# Nanobody Variants Against a Betaproteobacterial Esterase-Family Domain

A methionine on a strand gives this site its character. Its strand neighbors are isoleucine, leucine and proline, so the surface is unusually greasy, while asparagines, a glutamate and an aspartate supply polarity and charge nearby. The target is a phospholipase/carboxylesterase/thioesterase domain-containing protein from unclassified Betaproteobacteria.

Target sequence: MLKFLEKKTAAEVDSSVIWMHGLGASGYDFLNIIDALKLSKKLKIRFIFPHAPEIPVTINNNLIMPAWYDISGAELTDKQDTTGIKESANLISELIHYEFKRGIPYSRIVLAGFSQGCAMALYTALKFSENIAGIIALSGYLPLDYEFKNKESVKNIDTPIFFGHGMYDKVVKQKWGEDSRNFLKEHGFNTIWRTYKMDHSISIEELNDVSTFLNKTLS

The methionine is the target's Met65, in the strand stretch Asn62 to Pro66. Glu54 lies on another strand stretch, Tyr28 on a helix, and Leu23 to Ser26, Ile59 to Asn61, Val171, Asp199 and His200 on loops.

The binder is a nanobody, which meets its target mainly through three variable loops, CDR1 to CDR3. Numbering is sequential along each chain shown.

Starting binder sequence: QVQLQESGGGLVQPGGSLRLSCIASGRLSGGDMLGWFRQVPGKERTFVSGISVGDERTYYVNSVKGRFTISRDRAKNTVYLQMNSLKPEDTAVYYCAAANMRSPEFYWGQGTQVTVSS

Computed backbone of the complex, before any changes:
Amino acid sequence: MLKFLEKKTAAEVDSSVIWMHGLGASGYDFLNIIDALKLSKKLKIRFIFPHAPEIPVTINNNLIMPAWYDISGAELTDKQDTTGIKESANLISELIHYEFKRGIPYSRIVLAGFSQGCAMALYTALKFSENIAGIIALSGYLPLDYEFKNKESVKNIDTPIFFGHGMYDKVVKQKWGEDSRNFLKEHGFNTIWRTYKMDHSISIEELNDVSTFLNKTLS
Amino acid sequence: QVQLQESGGGLVQPGGSLRLSCIASGRLSGGDMLGWFRQVPGKERTFVSGISVGDERTYYVNSVKGRFTISRDRAKNTVYLQMNSLKPEDTAVYYCAAANMRSPEFYWGQGTQVTVSS
Repeated sequence: MLKFLEKKTAAEVDSSVIWMHGLGASGYDFLNIIDALKLSKKLKIRFIFPHAPEIPVTINNNLIMPAWYDISGAELTDKQDTTGIKESANLISELIHYEFKRGIPYSRIVLAGFSQGCAMALYTALKFSENIAGIIALSGYLPLDYEFKNKESVKNIDTPIFFGHGMYDKVVKQKWGEDSRNFLKEHGFNTIWRTYKMDHSISIEELNDVSTFLNKTLS
Repeated sequence: QVQLQESGGGLVQPGGSLRLSCIASGRLSGGDMLGWFRQVPGKERTFVSGISVGDERTYYVNSVKGRFTISRDRAKNTVYLQMNSLKPEDTAVYYCAAANMRSPEFYWGQGTQVTVSS
């Protein structure tokens, strides 16, 4: 099971958010996100910040760093690390089941991620066998999207998905996130799309929208 | 933009030690990685060791684990590679490197020669 950090908004919790970090970061990257969120006092959330496995990343000259999957090319159409994506999705799914074992219904669990973590939140949630509460997809894309053309196999077809993206993002182009959102919308998924005047980052405005999404989704 | 300048290379006998230094100029962020690579003539550069700027977690290729130690002096913006128990196969040009996780940029130093010969 992945190593992770956790932080609770109350002594007793009834919901969970599993938040995946981006390439080269760690579970510490978003540890203080709770302080920036404007959550209803009624929400009793366990935030979980897993650490990605340490692997050589091809596009970064095989520098060993925390990464959910390998990146071998600069374009979305380049070969995706199918094995790495599926392996990491299994590891994240173990955390979802662990939250269920600890008393949190699947229907009160949100998957969230930024950048490479966004790809993992989307892929894992859409492959997951139980209905979850929501997906927060920040500055990323849906990997292996051809696997989702047949919506009959997706339990989370009605699960709300919040997409947020920077207009000036040069690391994960806005078009990649937008194409992923449009693909899902065209196949019947429940999506929300917002853009912000920022690069590959998270703005205060975006965090306010994430807070609204969480307040609604976990109320 | 980040600029990197290595120093501390030299000639040493097997079993000896060297300490490499790399001074970084320019801005680094908490998501950035600093590291050392090495290159033998006619071969590609290969990863040796890395350190996260934000949380200072360290990473090593298996062949140097236990012999090499990477560390950072945040105040001097300097990365060190302490190389102990050196072997002839450690002979290479050592490059300091920086990967910027907020842009598709990767920076190299100019390299410093390490020669381990009997």

Structures and outcomes alike are computed, not measured: each effect on binding is a call drawn from how a structure prediction model scored the interface. Whether any variant really binds is unknown. Each variant is compared with the incumbent, the best design so far. The model finds no reliable placement for the starting design, so its contacts cannot be read.

## 1. Y59S/F106Y

Y59S, in CDR2, swaps an aromatic ring for a small polar side chain. F106Y, in CDR3, adds a hydroxyl to a ring. Neither old residue has a readable contact.

Predicted affinity falls, and the incumbent stays. The variant has no trustworthy placement either, so no contact explains the drop.

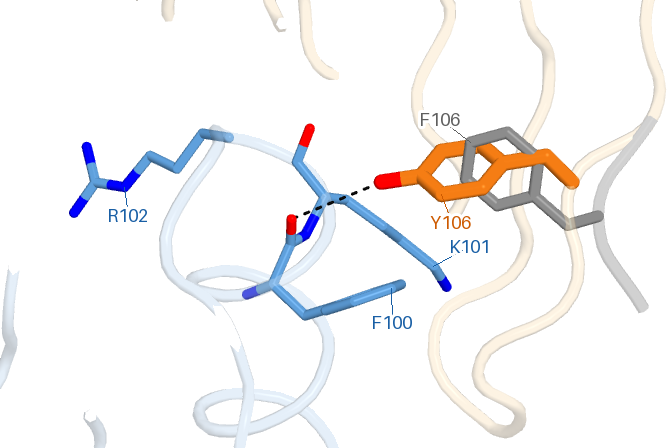
Close-up of F106Y, with the old binder laid onto the new pose, old side chain gray, new one orange and the target's Phe100, Lys101 and Arg102 blue. Dashes in these pictures mark polar contacts in a single prediction; the text follows the consensus of the predictions, so the two can differ.

## 2. S52E/F106Y

S52E places a negative charge in CDR2, where a small serine sat. F106Y returns in CDR3. The old contacts remain unreadable.

The variant is predicted to bind more weakly than the incumbent, which is kept. With the binder still not reliably placed, the cause stays open.

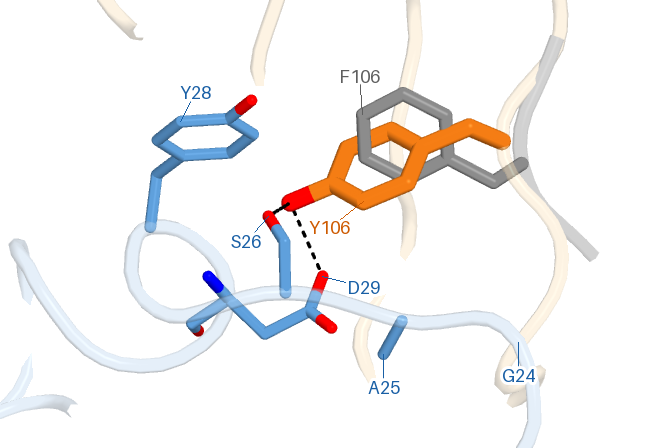
Close-up of F106Y, with the old binder laid onto the new pose and the target's Gly24, Ala25, Ser26, Tyr28 and Asp29 drawn.

## 3. S52E/Y59H

Both mutations are in CDR2: S52E again brings a negative charge, and Y59H trades a phenol ring for a smaller, more polar imidazole. What the old serine and tyrosine touch is unknown.

This pair is predicted to destabilize the complex, so the incumbent carries on. Again, the model offers no dependable contacts to account for it.

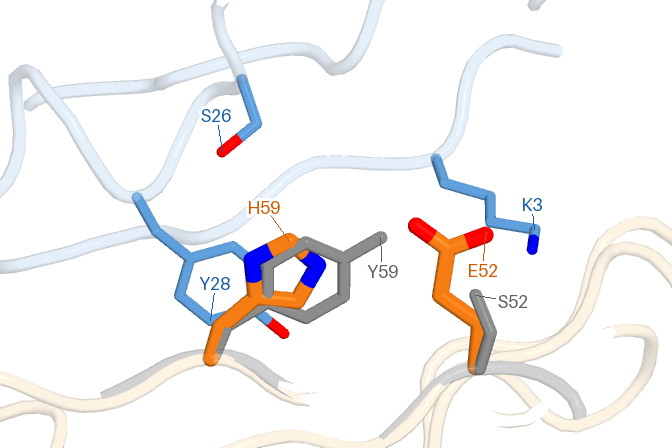
Close-up of Y59H and S52E, with the old binder laid onto the new pose and the target's Lys3, Ser26 and Tyr28 drawn.

## 4. S52T/F106N

S52T is a mild change in CDR2, adding one methyl group. F106N is drastic, replacing a greasy CDR3 ring with a short polar amide. Neither starting residue has a defined partner.

Predicted affinity falls once more, and the starting design remains the incumbent. The placement is still uncertain, and the two effects cannot be separated.

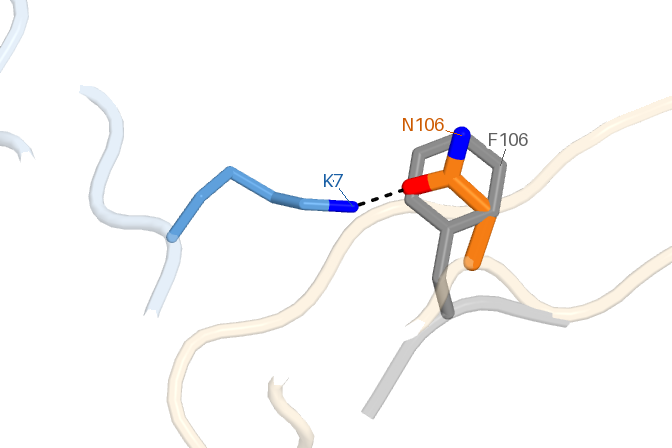
Close-up of F106N, with the old binder laid onto the new pose and the target's Lys7 drawn.

## 5. M33I/P104Q

M33I, in CDR1, exchanges a flexible greasy chain for a branched one. P104Q, in CDR3, replaces a rigid proline with a longer polar side chain. Neither old contact can be read.

The variant is predicted to bind more tightly and becomes the incumbent, carrying both mutations. Now the contacts are legible: Ile33 lies against the target's Leu63 and Met65, and Gln104 against its Val171. Ile33 probably suits its greasy neighbors, but the pair does not show which mutation matters more.

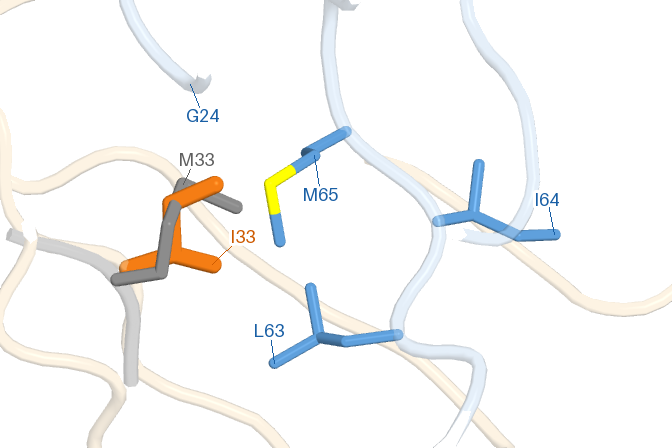
Close-up of M33I, with the target's Gly24, Leu63, Ile64 and Met65 drawn.

## 6. S52N/F106E

S52N enlarges a CDR2 side chain that only grazes the target's Gly24. F106E puts a negative charge in CDR3, where the phenylalanine packs against the target's Asn60, Asn61 and Leu63.

Predicted affinity falls sharply, and the incumbent holds. The reliable placement is gone, so there are no new contacts to read. A charge beside Leu63 is a plausible problem, though S52N changes at the same time.

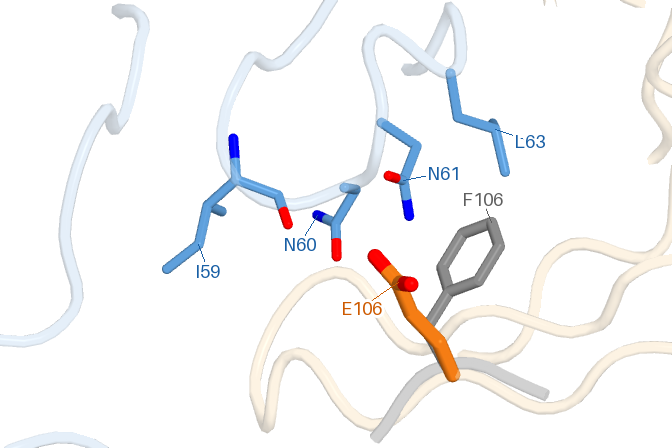
Close-up of F106E, with the variant laid onto the earlier design's pose and the target's Ile59, Asn60, Asn61 and Leu63 drawn.

## 7. I33V/R57Y

I33V trims one carbon from the CDR1 side chain resting on the target's Leu63 and Met65. R57Y removes a CDR2 positive charge that forms a salt bridge with the target's Glu54.

The pair is predicted to destabilize the complex by a large margin, leaving the incumbent in place. No dependable contacts survive. Losing the charge that answers Glu54 may contribute, but so may the smaller side chain at position 33.

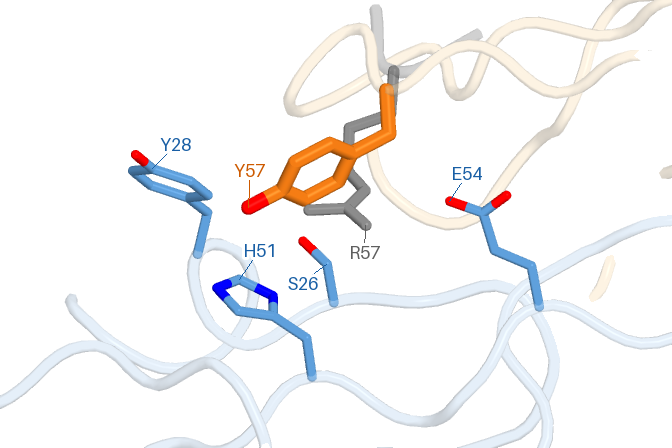
Close-up of R57Y, with the target's Ser26, Tyr28, His51 and Glu54 drawn.

## 8. Y59W/R102L

Y59W enlarges the CDR2 ring that packs against the target's Glu54, Ile64 and Pro66. R102L replaces a charged CDR3 side chain, in a salt bridge with the target's Asp199, with a greasy one.

This variant is predicted to bind far more weakly, and the incumbent is retained. Its placement is no longer reliable. The lost partner for Asp199 is a likely factor, but tryptophan's extra bulk cannot be ruled out.

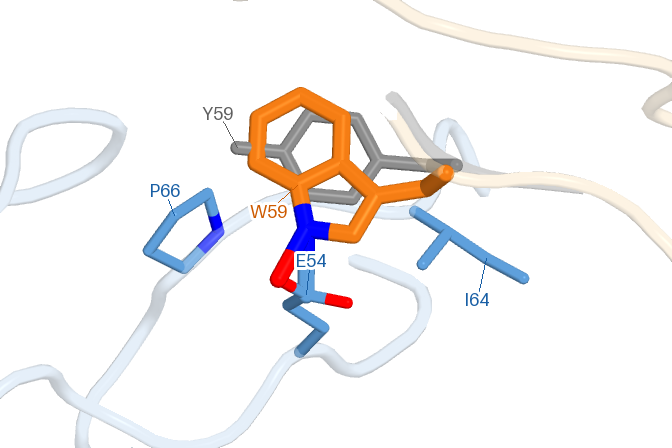
Close-up of Y59W, with the target's Glu54, Ile64 and Pro66 drawn.

## 9. M101R/F106Y

Both mutations are in CDR3. M101R puts a long, charged side chain where methionine packs on the target's Leu23 and Met65. F106Y adds a hydroxyl to the ring against the target's Asn60, Asn61 and Leu63.

A large fall in predicted affinity follows, and the incumbent stands. The model loses its confident placement. Both mutations bring polarity to greasy contacts, which may be the trouble, but their shares are unknown.

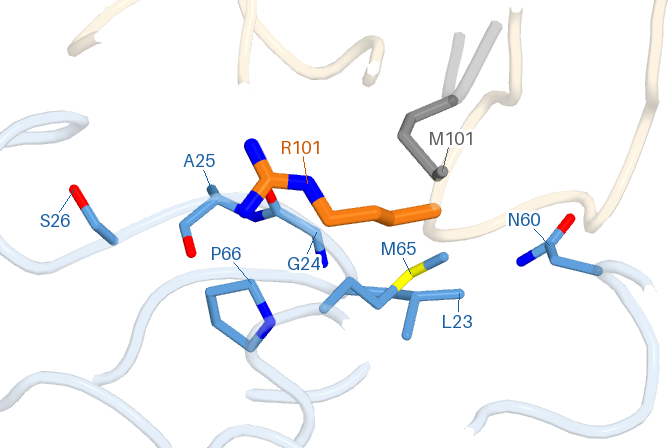
Close-up of M101R, with the variant laid onto the earlier design's pose and the target's Leu23, Gly24, Ala25, Ser26, Asn60, Met65 and Pro66 drawn.

## 10. G31S/F106I

G31S gives a side chain to a CDR1 glycine that lightly brushes the target's Gly24. F106I keeps CDR3 greasy but removes the aromatic ring set against the target's Asn60, Asn61 and Leu63.

The variant is predicted to destabilize the complex strongly, so the incumbent remains. No trustworthy contacts are left. Greasiness alone may not replace the ring at position 106, although G31S clouds that reading.

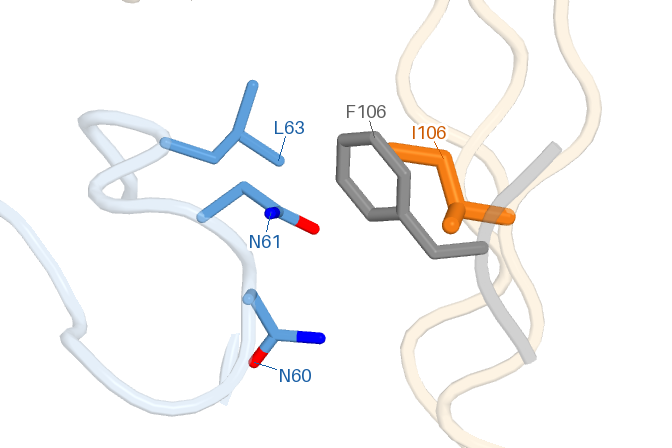
Close-up of F106I, with the target's Asn60, Asn61 and Leu63 drawn.

## 11. Y59F

Y59F, a lone CDR2 mutation, removes only the ring's hydroxyl. The tyrosine packs against the target's Glu54, Ile64 and Pro66.

Predicted affinity is essentially unchanged, and the incumbent keeps Tyr59. Phe59 packs against the same three target residues, so the ring seems to do the work and the hydroxyl looks dispensable. Nearby, Arg57 exchanges its salt bridge with the target's Glu54 for a hydrogen bond to the backbone of the target's Ala25.

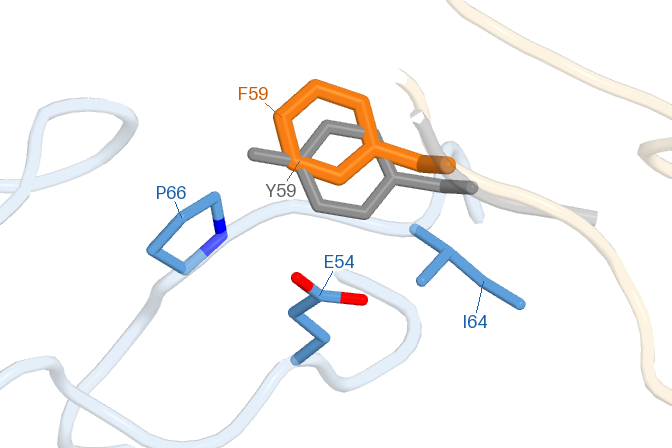
Close-up of Y59F, with the target's Glu54, Ile64 and Pro66 drawn.

## 12. A99Y/M101I

Both mutations are in CDR3. A99Y puts a large ring where alanine just grazes the target's Leu63. M101I makes the side chain more compact where methionine packs on the target's Leu23 and Met65.

The variant is predicted to bind more tightly and takes over as incumbent with both mutations. Tyr99 hydrogen-bonds to the target's Asn60 and packs on Asn60, Leu63 and Met65, while Ile101 packs on Gly24. Binder residues Asp55 and Phe106 lose their contacts with the target's Ser26 and Asn61. Tyr99's larger contact probably helps, but M101I may share the credit.

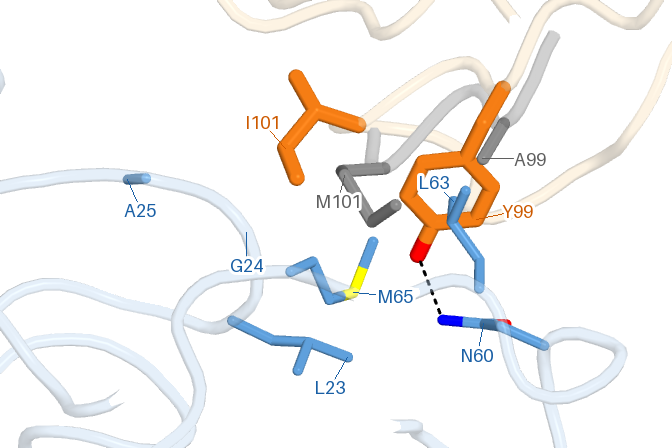
Close-up of M101I and A99Y, with the target's Leu23, Gly24, Ala25, Asn60, Leu63 and Met65 drawn.

## 13. R57G/R102K

R57G deletes a long CDR2 side chain that, in this incumbent, touches the target's Gly24, Ala25, Ser26, Glu54 and Pro66 only lightly. R102K keeps the positive charge in CDR3, where arginine pairs with the target's Asp199.

Predicted affinity falls, and the incumbent is unchanged. Gly57 has no lasting target contact, and Lys102 merely skims Val171. Asp55 regains its hydrogen bond to the target's Ser26, but Ile101 leaves Gly24. The lost ionic pair may matter: a positive charge at position 102 is not enough if it misses Asp199.

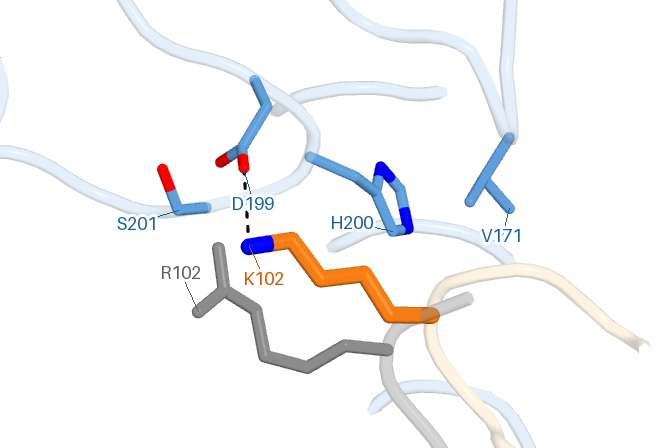
Close-up of R102K, with the target's Val171, Asp199, His200 and Ser201 drawn.

## 14. Y99L

Y99L, alone in CDR3, replaces the ring with a smaller, wholly greasy side chain. The tyrosine hydrogen-bonds to the target's Asn60 and packs on Asn60, Leu63 and Met65.

The mutation is predicted to stabilize the complex, and the incumbent now carries Leu99. It keeps all three packing contacts without the hydrogen bond, so a greasy side chain seems the better match for Leu63 and Met65. Elsewhere, Asp55 regains its bond to the target's Ser26, while Arg102 and Gln104 lose their contacts with Asp199 and Val171.

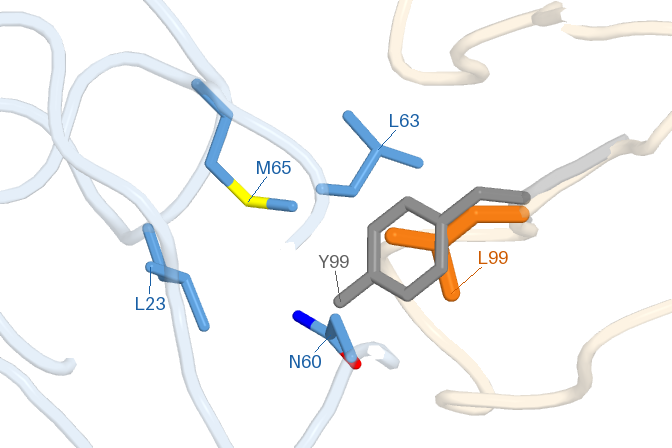
Close-up of Y99L, with the target's Leu23, Asn60, Leu63 and Met65 drawn.

## 15. I33L/I101L

Two isoleucines become leucines, which are equally greasy but branch differently. In CDR1, Ile33 packs on the target's Leu63 and Met65; in CDR3, Ile101 packs on its Gly24.

The variant is predicted to bind much more weakly, so the incumbent keeps both isoleucines. Leu33 retains Met65 but loses Leu63, while Leu101 still packs on Gly24. The altered side-chain shape at position 33 may be part of the cause, but the size of the drop exceeds what these contacts explain.

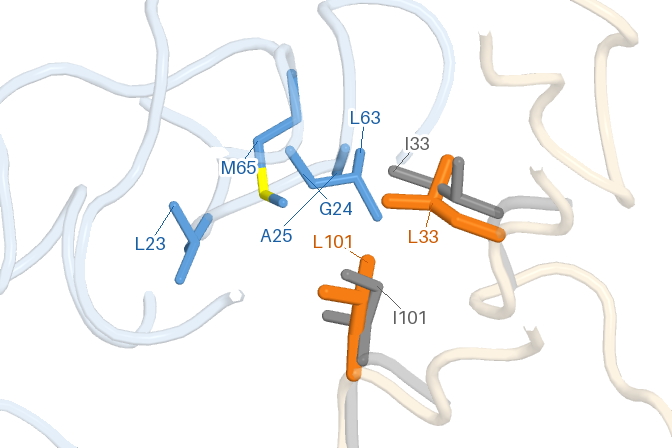
Close-up of I101L and I33L, with the target's Leu23, Gly24, Ala25, Leu63 and Met65 drawn.

## 16. L28I/S103T

L28I changes a CDR1 side chain that has no lasting contact with the target. S103T adds a methyl group in CDR3, where serine lightly touches the target's Val171.

Predicted affinity rises, and both mutations enter the incumbent. Yet Ile28 still makes no steady contact, and Thr103 touches Val171 as lightly as before. The contacts do not explain the gain.

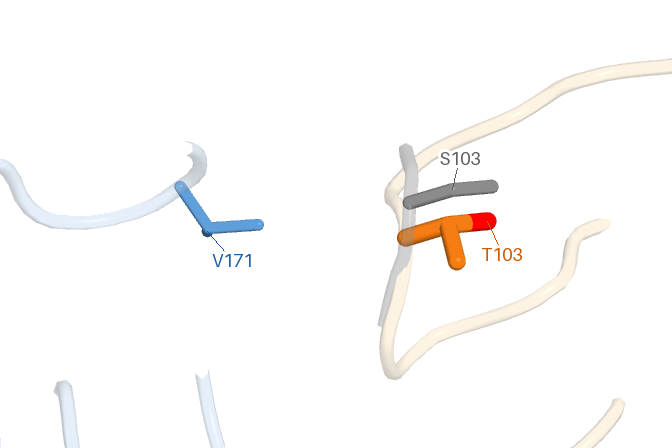
Close-up of S103T, with the target's Val171 drawn.

## 17. D55L/T103V

D55L replaces a charged CDR2 side chain, hydrogen-bonded to the target's Ser26, with a greasy one. T103V swaps a hydroxyl for a methyl group in CDR3, where threonine has slight contact with the target's Val171.

The variant is predicted to bind more weakly, and the incumbent stays. Leu55 packs on Tyr28 instead, Val103 still only grazes Val171, and Ile101 shifts from Ala25 to Leu23. Losing the polar partner for Ser26 may cost more than the new greasy contact returns, though T103V could also contribute.

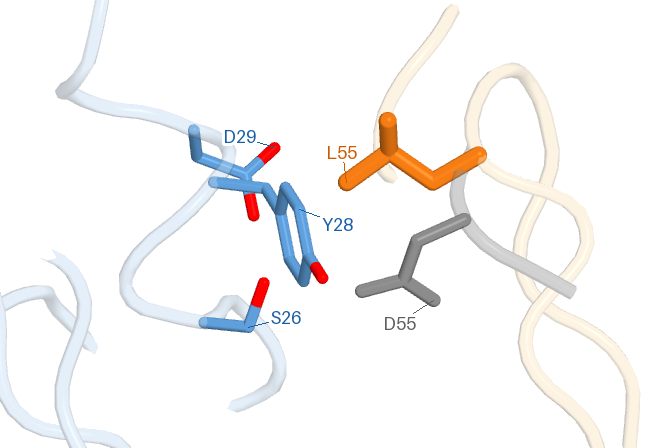
Close-up of D55L, with the target's Ser26, Tyr28 and Asp29 drawn.

## 18. F106Y

F106Y now stands alone in CDR3. The phenylalanine packs against the target's Asn60, Asn61 and Leu63.

This single mutation is predicted to destabilize the complex severely, and the incumbent keeps Phe106. Tyr106 gains a hydrogen bond to the backbone of the target's Asn60 and still packs there, but leaves Asn61 and Leu63. The added polar hydroxyl probably suits this greasy contact poorly.

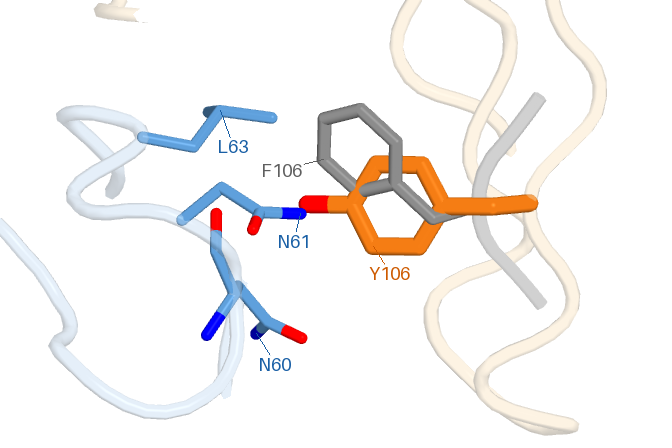
Close-up of F106Y, with the target's Asn60, Asn61 and Leu63 drawn.

## The overall best

The incumbent from variant 16 is the overall best. It carries L28I, M33I, A99L, M101I, S103T and P104Q relative to the start, is predicted to bind far more tightly, and is placed with confidence.

Final binder sequence: QVQLQESGGGLVQPGGSLRLSCIASGRISGGDILGWFRQVPGKERTFVSGISVGDERTYYVNSVKGRFTISRDRAKNTVYLQMNSLKPEDTAVYYCAALNIRTQEFYWGQGTQVTVSS

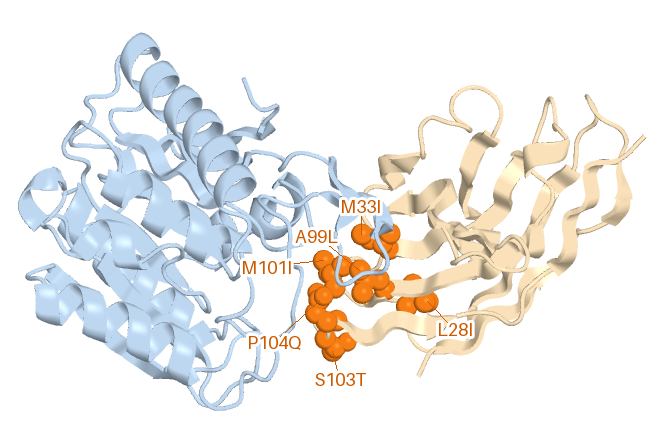
The whole final complex, with the target pale blue, the binder pale orange and the side chains that differ from the start shown as orange spheres.

## What this target wants from a binder

The predictions favor a greasy core against the target's Leu63 and Met65. Position 99 wants a greasy side chain: leucine beats tyrosine in a clean comparison. Isoleucine is the best residue tried at positions 33 and 101, but every change there came with another mutation, so those preferences are less certain.

Position 106 wants phenylalanine. Tyrosine alone is predicted to be much weaker, and asparagine, glutamate and isoleucine all sit in weaker pairs. Position 59 wants an aromatic ring, with tyrosine and phenylalanine nearly equivalent; serine, histidine and tryptophan appear only in weaker pairs.

Around this core, the final model favors matching polar partners: Arg57 with the target's Glu54, Arg102 with Asp199, and Asp55 with Ser26. Replacing any of them accompanies a predicted loss, always alongside a second mutation. These contacts also come and go between predictions, sometimes while affinity rises, so they look supportive rather than decisive.

The framework residues Phe37, Phe47 and Trp108 also pack on the target's Asn61 to Ile64 stretch. They were never varied, so keeping them is a cautious choice, not a tested one. Positions 28, 52, 103 and 104 teach little, because their changes always came in pairs.

The predictions advise against adding polarity at position 106, and they give reason for caution about placing charge in the greasy core or removing the arginines that face the target's acids.